# Design review: a nanobody against a Lentisphaerota acylphosphatase

The starting design is a 119-residue nanobody (VHH) aimed at an acylphosphatase from Lentisphaerota. Every structure and outcome described here is a computational prediction, and none has been measured.

Target sequence: MSDIARCVRVHGRVTGVGFRYATLRQAGPYGTLKGYVRNVDSFTVECLLQGETGEVQAMVAWLRQGPPSARVTDFQVAEMPLDPELPTFQMTF

Starting design: QVQLVESGGGLVQAGGSLRLSCTASGRTFGITIMAWFRQAPGKEREFLATVVWRDGRAYYMDSVKGRFTISRDKGKNTVYLQMDSLKPEDTAVYYCTALRRVRRPTYYWGQGTQVTVSS

Structure prediction before any mutation:
Amino acid sequence: MSDIARCVRVHGRVTGVGFRYATLRQAGPYGTLKGYVRNVDSFTVECLLQGETGEVQAMVAWLRQGPPSARVTDFQVAEMPLDPELPTFQMTF
Amino acid sequence: QVQLVESGGGLVQAGGSLRLSCTASGRTFGITIMAWFRQAPGKEREFLATVVWRDGRAYYMDSVKGRFTISRDKGKNTVYLQMDSLKPEDTAVYYCTALRRVRRPTYYWGQGTQVTVSS
């Protein structure tokens, strides 16, 4: 399979600035993405991305900066196991 | 809350086979997948295979497809990795992971078991 899974954590001024909504919009054109974006706490957004390698890599690259309203101060990416039961990419809590 | 213990590692000659086991204990309700990774010295951790807990469907990376088989026994809370046609390149510490999904996904990791394949 050419699918990969990555968990991205973005730290900084990233909550209350439309980050999760912008992430959903950014993911919209991609046809294979599964996973979620959510606020972990006041300073951290977590994004689980699973799908075609190019689509996941493009999203990871975008998440390094996020929308113009955000200020990312730390960025972490981890390889995750594939989860065949993961739903279509969505915002969660 | 979930403890994972791997076993079954060891030294084996190239072309040989090993079966790894990983038993989950603790708050195992809500586990939805279990998976195997490995990490060779000086290399990044590599995903190998996943099994869906409820129905046993299995998925493999191309590097191990056809040689490795993941399976599970729900009654024993155990996932297995049958490794056949082993090569020296398969030498690594093998890690078990479990995804528990109650409200949020939580990943748990074992401590690893060493597999050494001699040429």

Numbering runs sequentially along each chain, without an antibody scheme. The binder sits on the target segment from E79 to E85, where a strand runs into a loop. Binder residues I33, A35, F37, F47 and Y107 surround target P81, while CDR2 covers target L82 and P84. Binder R54 and R57 form salt bridges with target E85, and binder R101 forms one with target D83. Each variant is built on the parent, meaning the best design so far, and compared with it.

Variant 1. The swap I33V shortens a CDR1 side chain that rests against target P81 and D83. It is predicted to weaken binding, and the parent stays. The variant cannot be placed reliably on the target, so the cause is uncertain, though valine may fill this spot less completely.

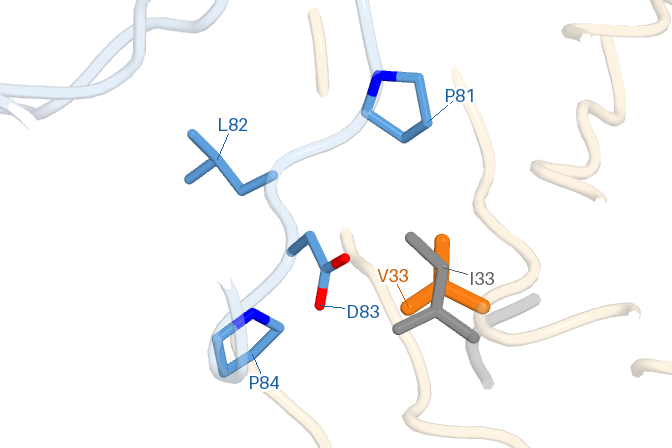
I33V beside target P81 to P84, with the old side chain gray, the new one orange and target residues blue. Dashes in these pictures mark polar contacts in a single prediction; the description keeps to bonds found in a majority of the models.

Variant 2. R101K changes the CDR3 residue that pairs with target D83. The result is superior by the score and becomes the parent. Lysine makes the same salt bridge, so the contacts do not explain the gain.

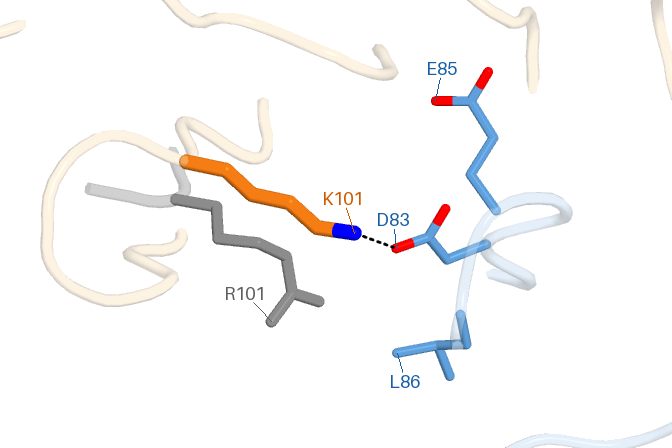
R101K with target D83, E85 and L86.

Variant 3. L99M, P105I and Y107L all fall in CDR3. In the parent, L99 touches target D83, P105 has no consistent partner, and Y107 lies against target M80 and P81. The set is computed to be favorable and is carried forward. The binder shifts: M99 meets target M80, L107 keeps the tyrosine's partners, and I105 settles against target Y36, L48 and M80, with a backbone hydrogen bond to target R9. Binder R45 gains a salt bridge to target E79 and binder R103 a backbone hydrogen bond to target R38, while binder K101 loses its salt bridge. The wider grip on the strands probably helps, but no single swap can take the credit.

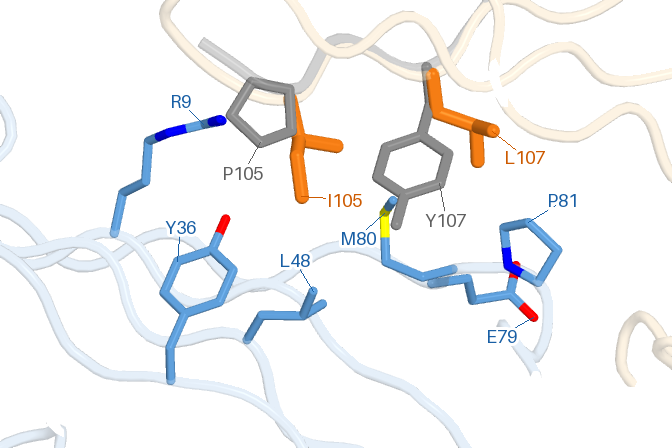
P105I and Y107L with target R9, Y36, L48, M80 and P81, the old binder laid onto the new pose.

Variant 4. I33V is combined with R54Y and R57K. I33 contacts target P81 and D83, and both CDR2 arginines pair with target E85. This variant is inferior by the score and is dropped. V33 and K57 preserve their contacts, but Y54 finds no lasting partner. The lost salt bridge may contribute, as may the valine, which already fared poorly alone.

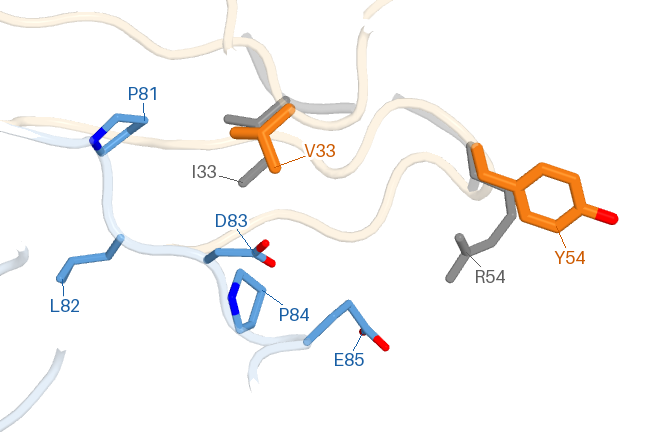
I33V and R54Y with target P81 to E85.

Variant 5. L107F puts an aromatic ring where leucine meets target M80 and P81. The prediction is for weaker binding, so leucine remains. F107 touches the same residues, but binder R45, M99 and R103 lose their links to target E79, M80 and R38, respectively. The larger ring seems to disturb the fit of its neighbors.

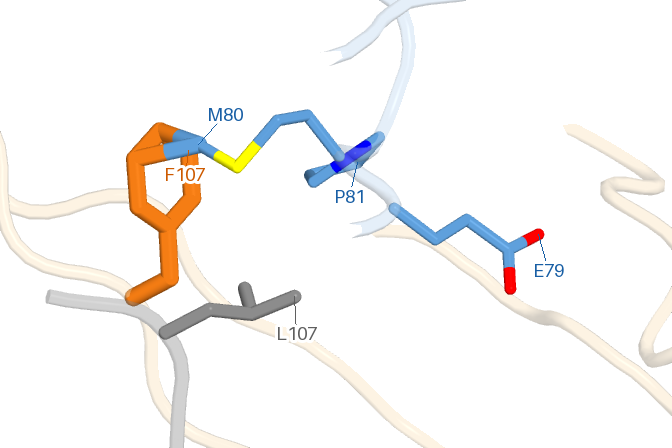
L107F with target E79, M80 and P81.

Variant 6. T50W, R57L and L107K replace, in turn, a hydrogen bond to the backbone of target L82, a salt bridge to target E85, and nonpolar contact with target M80 and P81. Together they are predicted to be severely damaging and are discarded. No dependable bound structure emerges. Crowding by tryptophan, a lost charge pair and a charge on a nonpolar patch are all plausible causes.

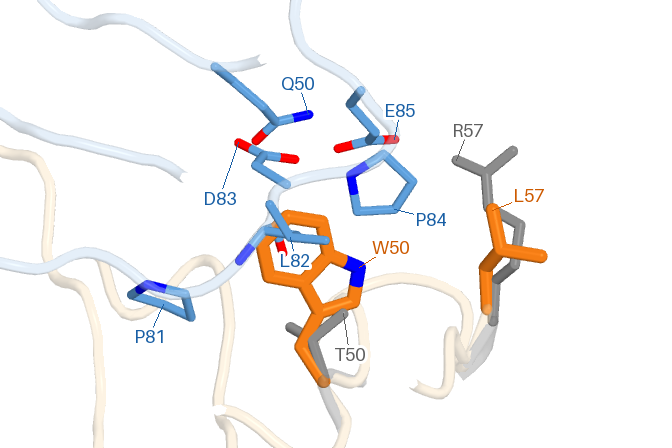
T50W and R57L near target L82 and E85, the variant laid onto the parent's pose.

Variant 7. The swaps are V52I, R104P and L107K. V52 touches target P84 and E85, R104 lies against the similarly charged target R9, and L107 covers target M80 and P81. The combination is computed to be unfavorable, leaving the parent in place. I52 and P104 keep their partners, while K107 gives up target P81 and hydrogen-bonds to the backbone of target E79. Binder I105 loses target M80, and binder R103 loses its backbone hydrogen bond. Looser nonpolar packing may outweigh both the relief of repulsion and a restored salt bridge from binder K101.

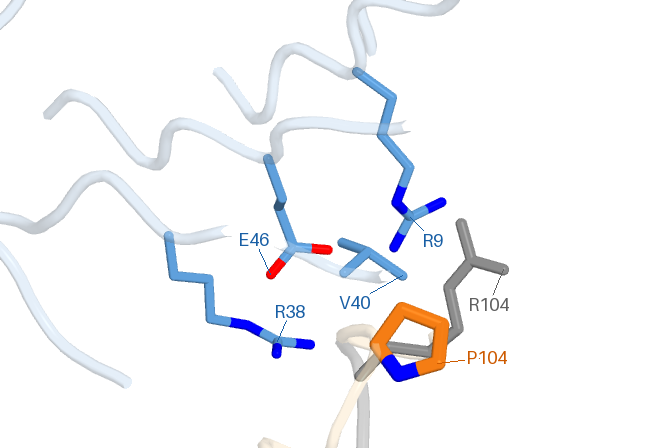
R104P with target R9, R38, V40 and E46.

Variant 8. I105R introduces a charge at the residue that contacts target Y36, L48 and M80 and bonds through the backbone to target R9. It is predicted to be tolerated, with no real gain, and isoleucine stays. R105 leaves those partners for target L86, and binder R104 moves against target R38. The contacts do not explain why such a rearrangement costs so little.

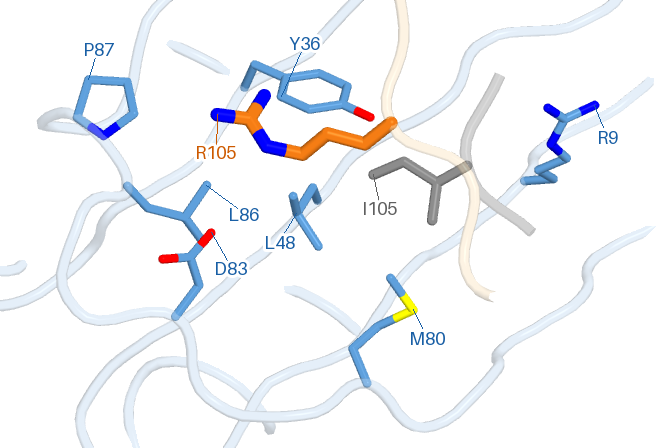
I105R with target R9, Y36, L48, M80 and L86.

Variant 9. D55N removes a negative charge in CDR2 that sits near target E85. This swap is predicted to strengthen binding and enters the parent. N55 hydrogen-bonds to target E85, binder R57 adds a hydrogen bond to the backbone of target P84, and binder K101 reaches target Y36. The amide likely turns a repulsion into an attraction with almost no change in size.

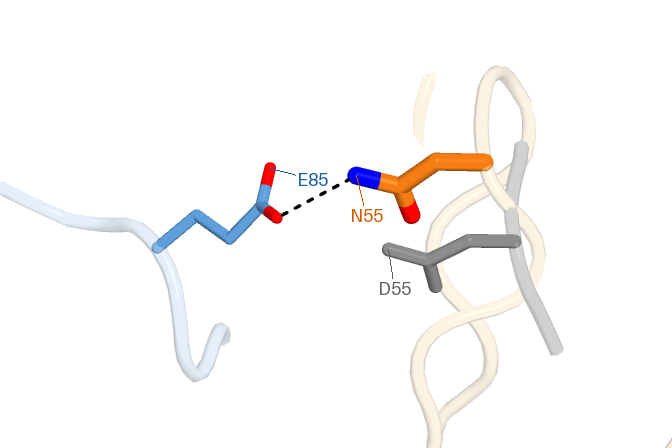
D55N with target E85.

Variant 10. Y59H places a smaller ring where a CDR2 tyrosine lies over target L82 and P84. The variant is level with the parent by the score and is not adopted. H59 keeps both partners, although binder R57 loses its bond to the target P84 backbone. Either ring appears adequate here.

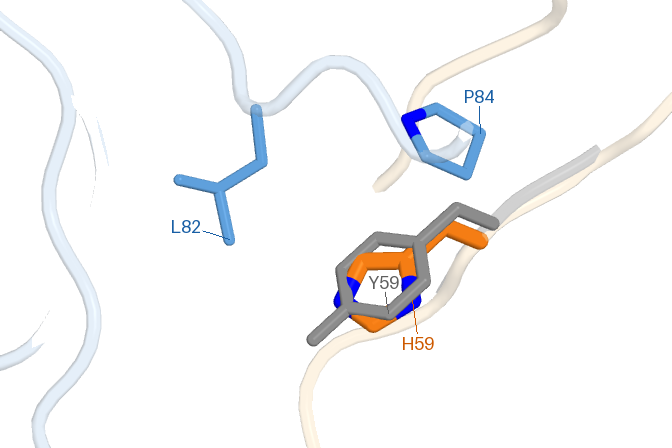
Y59H with target L82 and P84.

Variant 11. R104E reverses the charge of a residue that now touches target R9 and V40 and forms a salt bridge with target D41. Predicted binding is essentially unchanged, and arginine is retained. E104 still touches target R9 and V40 but pairs with R9 instead of D41. With both charges on offer nearby, the swap probably just trades one salt bridge for another.

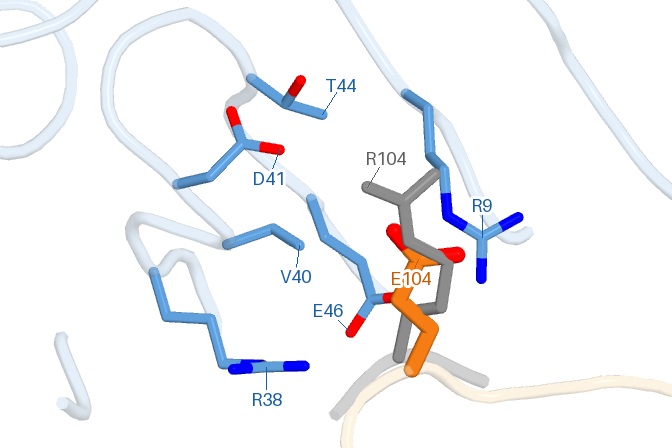
R104E with target R9, V40 and D41.

Variant 12. Y59V removes the ring that covers target L82 and P84. This is predicted to be tolerated, though the parent stands. V59 reaches only target P84, and binder R57 loses its salt bridge to target E85. Position 59 evidently contributes little that depends on an aromatic side chain.

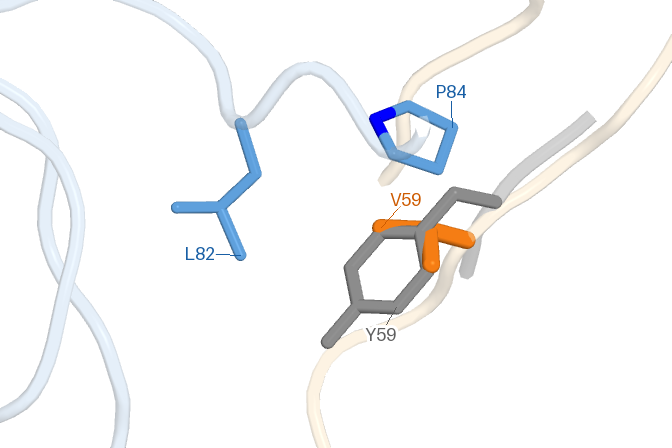
Y59V with target L82 and P84.

Variant 13. I33D puts an acid in place of the isoleucine against target P81 and D83. It is far inferior by the score and is rejected. The binding arrangement is left unresolved, but aspartate would be expected to pack poorly against the proline and repel target D83.

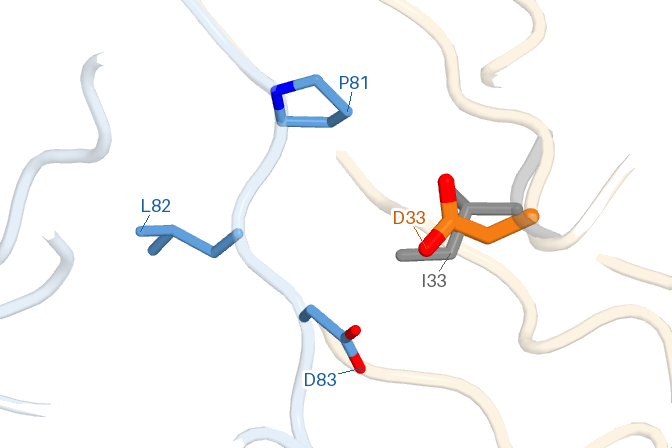
I33D with target P81, L82 and D83, the variant laid onto the parent's pose.

Variant 14. T50Y, V52S and R103D arrive together. T50 touches target L82 and hydrogen-bonds to its backbone, V52 meets target P84 and E85, and R103 has a backbone hydrogen bond to target R38. The set is computed to be strongly unfavorable and goes no further. No trustworthy complex is obtained. As in variant 6, a large aromatic replaces T50, which suggests crowding, though the other swaps could be responsible.

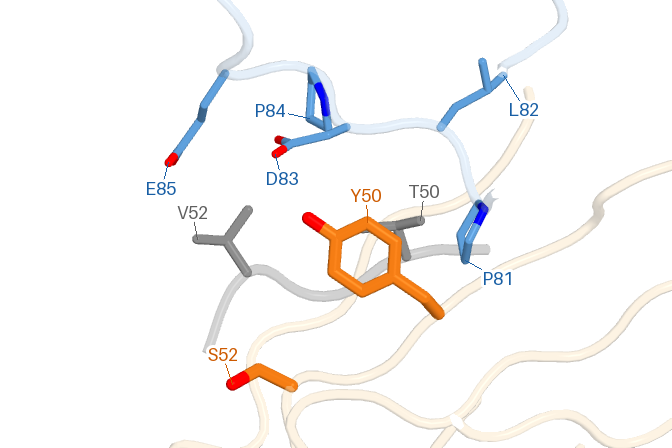
T50Y and V52S with target P81 to E85.

Variant 15. M99L and K101R restore starting residues, alongside I105R. M99 touches target M80 and K101 touches target Y36, while I105 contacts target Y36, E46, L48 and M80, with backbone bonds to target R9 and E46. The three are predicted to weaken binding, so the parent holds. L99 keeps its partner, and R105 stays on the patch and hydrogen-bonds to target Y36, though it loses E46. R101 has no consistent contact. Since I105R was neutral earlier and lysine outdid arginine at 101, K101R is a reasonable but unproven suspect.

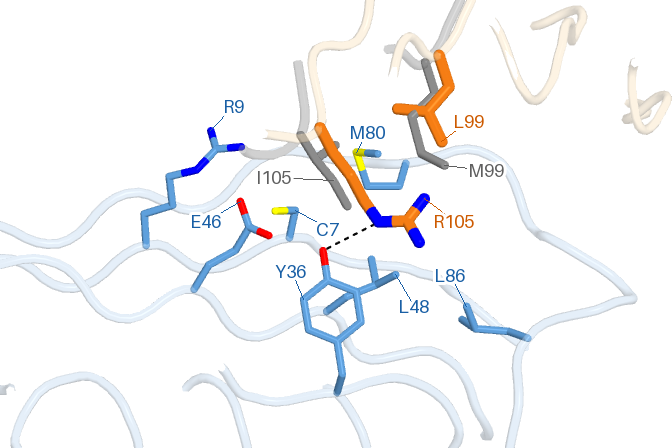
I105R and M99L with target R9, Y36, E46, L48 and M80.

Variant 16. I105W enlarges the side chain seated among target Y36, E46, L48 and M80. A large loss of binding is predicted, and the swap is set aside. W105 only grazes target R9 and Y36, and binder R57, K101 and R103 each lose a contact. The rigid indole is probably too bulky for this site and cannot bend away as arginine can.

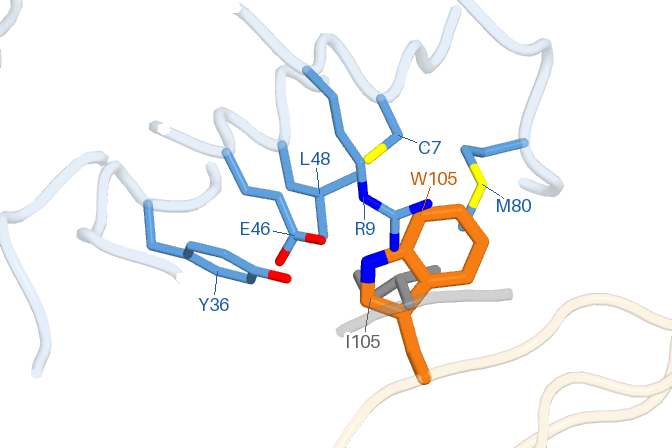
I105W with target R9, Y36, E46, L48 and M80.

Variant 17. I33L, Y59H and R103P span the three CDRs. I33 touches target P81 and D83, Y59 covers target L82 and P84, and R103 bonds through the backbone to target R38. The combination is predicted to be advantageous and becomes the parent. All three new residues preserve those contacts. Binder M99 reaches target L48, and binder K101 trades target Y36 for a salt bridge to D83 and a backbone hydrogen bond to R38. Y59H was neutral alone, so leucine's shape or a proline-stiffened CDR3 may account for the gain, but neither is tested separately.

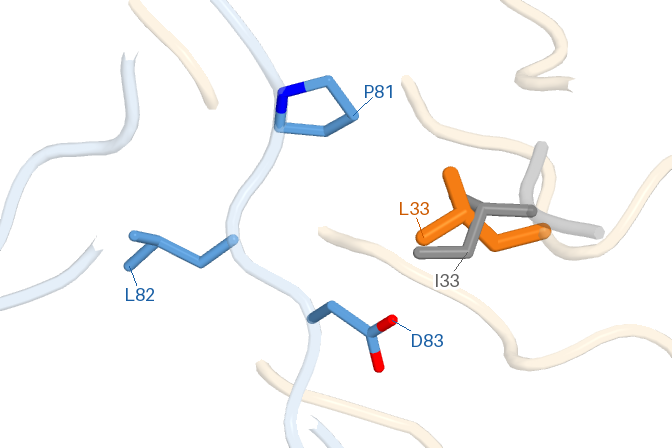
I33L with target P81, L82 and D83.

Variant 18. L33A trims the side chain against target P81 and D83 to a methyl group. The outcome is computed to be unfavorable, and leucine is kept. A33 no longer holds either partner, binder T50 loses its hydrogen bond to target L82, and binder M99 loses target L48. Alanine seems too small to support the surrounding interface.

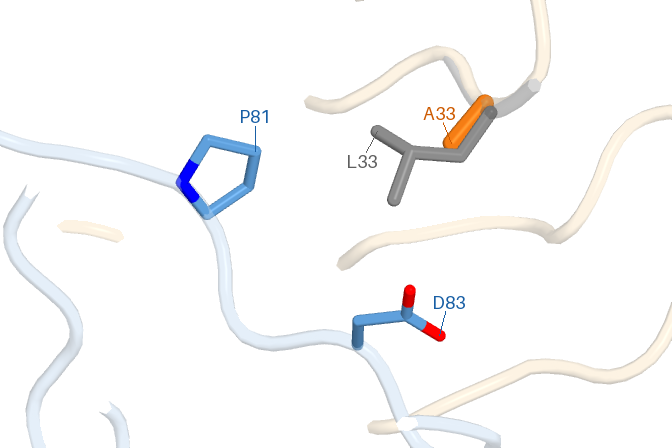
L33A with target P81 and D83.

The best design overall is variant 17, which carries I33L, D55N, Y59H, L99M, R101K, R103P, P105I and Y107L. It is far superior to the start by the score, and its interface is predicted with confidence.

Final design: QVQLVESGGGLVQAGGSLRLSCTASGRTFGITLMAWFRQAPGKEREFLATVVWRNGRAHYMDSVKGRFTISRDKGKNTVYLQMDSLKPEDTAVYYCTAMRKVPRITLYWGQGTQVTVSS

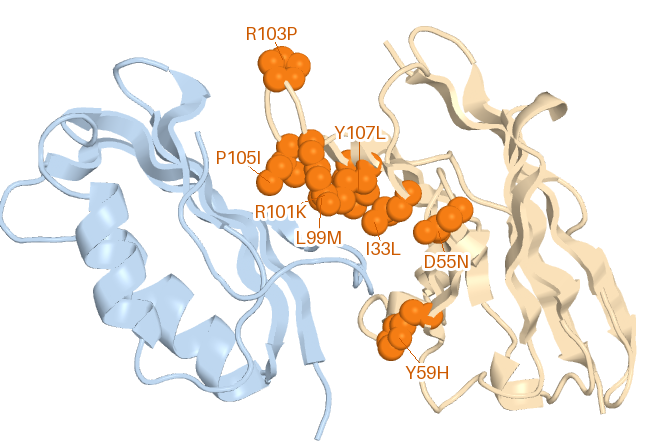
The whole final complex, with the target pale blue, the binder pale orange and side chains that differ from the start as orange spheres.

The predictions favor a binder that encloses target M80, P81 and L82 in nonpolar side chains while extending CDR3 onto the neighboring strands. Binder position 33 does best with leucine or isoleucine, and smaller or acidic residues fare poorly. Leucine is preferred to phenylalanine at 107. Methionine at 99 and isoleucine at 105 cover target L48 and M80, and although arginine can be tolerated at 105, tryptophan should be avoided. Binder A35, F37 and F47 complete the enclosure but were never varied.

Around the target's acidic residues, the predictions favor positive or neutral polar partners: binder R45 at E79, K101 at D83, and N55 and R57 at E85. Lysine is preferred to arginine at 101, and asparagine to aspartate at 55. Backbone hydrogen bonds from binder 101, 103 and 105 tie CDR3 to target R38, R9 and E46. Threonine is the safer choice at 50, since both variants with a large aromatic there fared very poorly, though each carried other swaps. Binder positions 59 and 104 are the most permissive, the first accepting smaller side chains and the second either charge.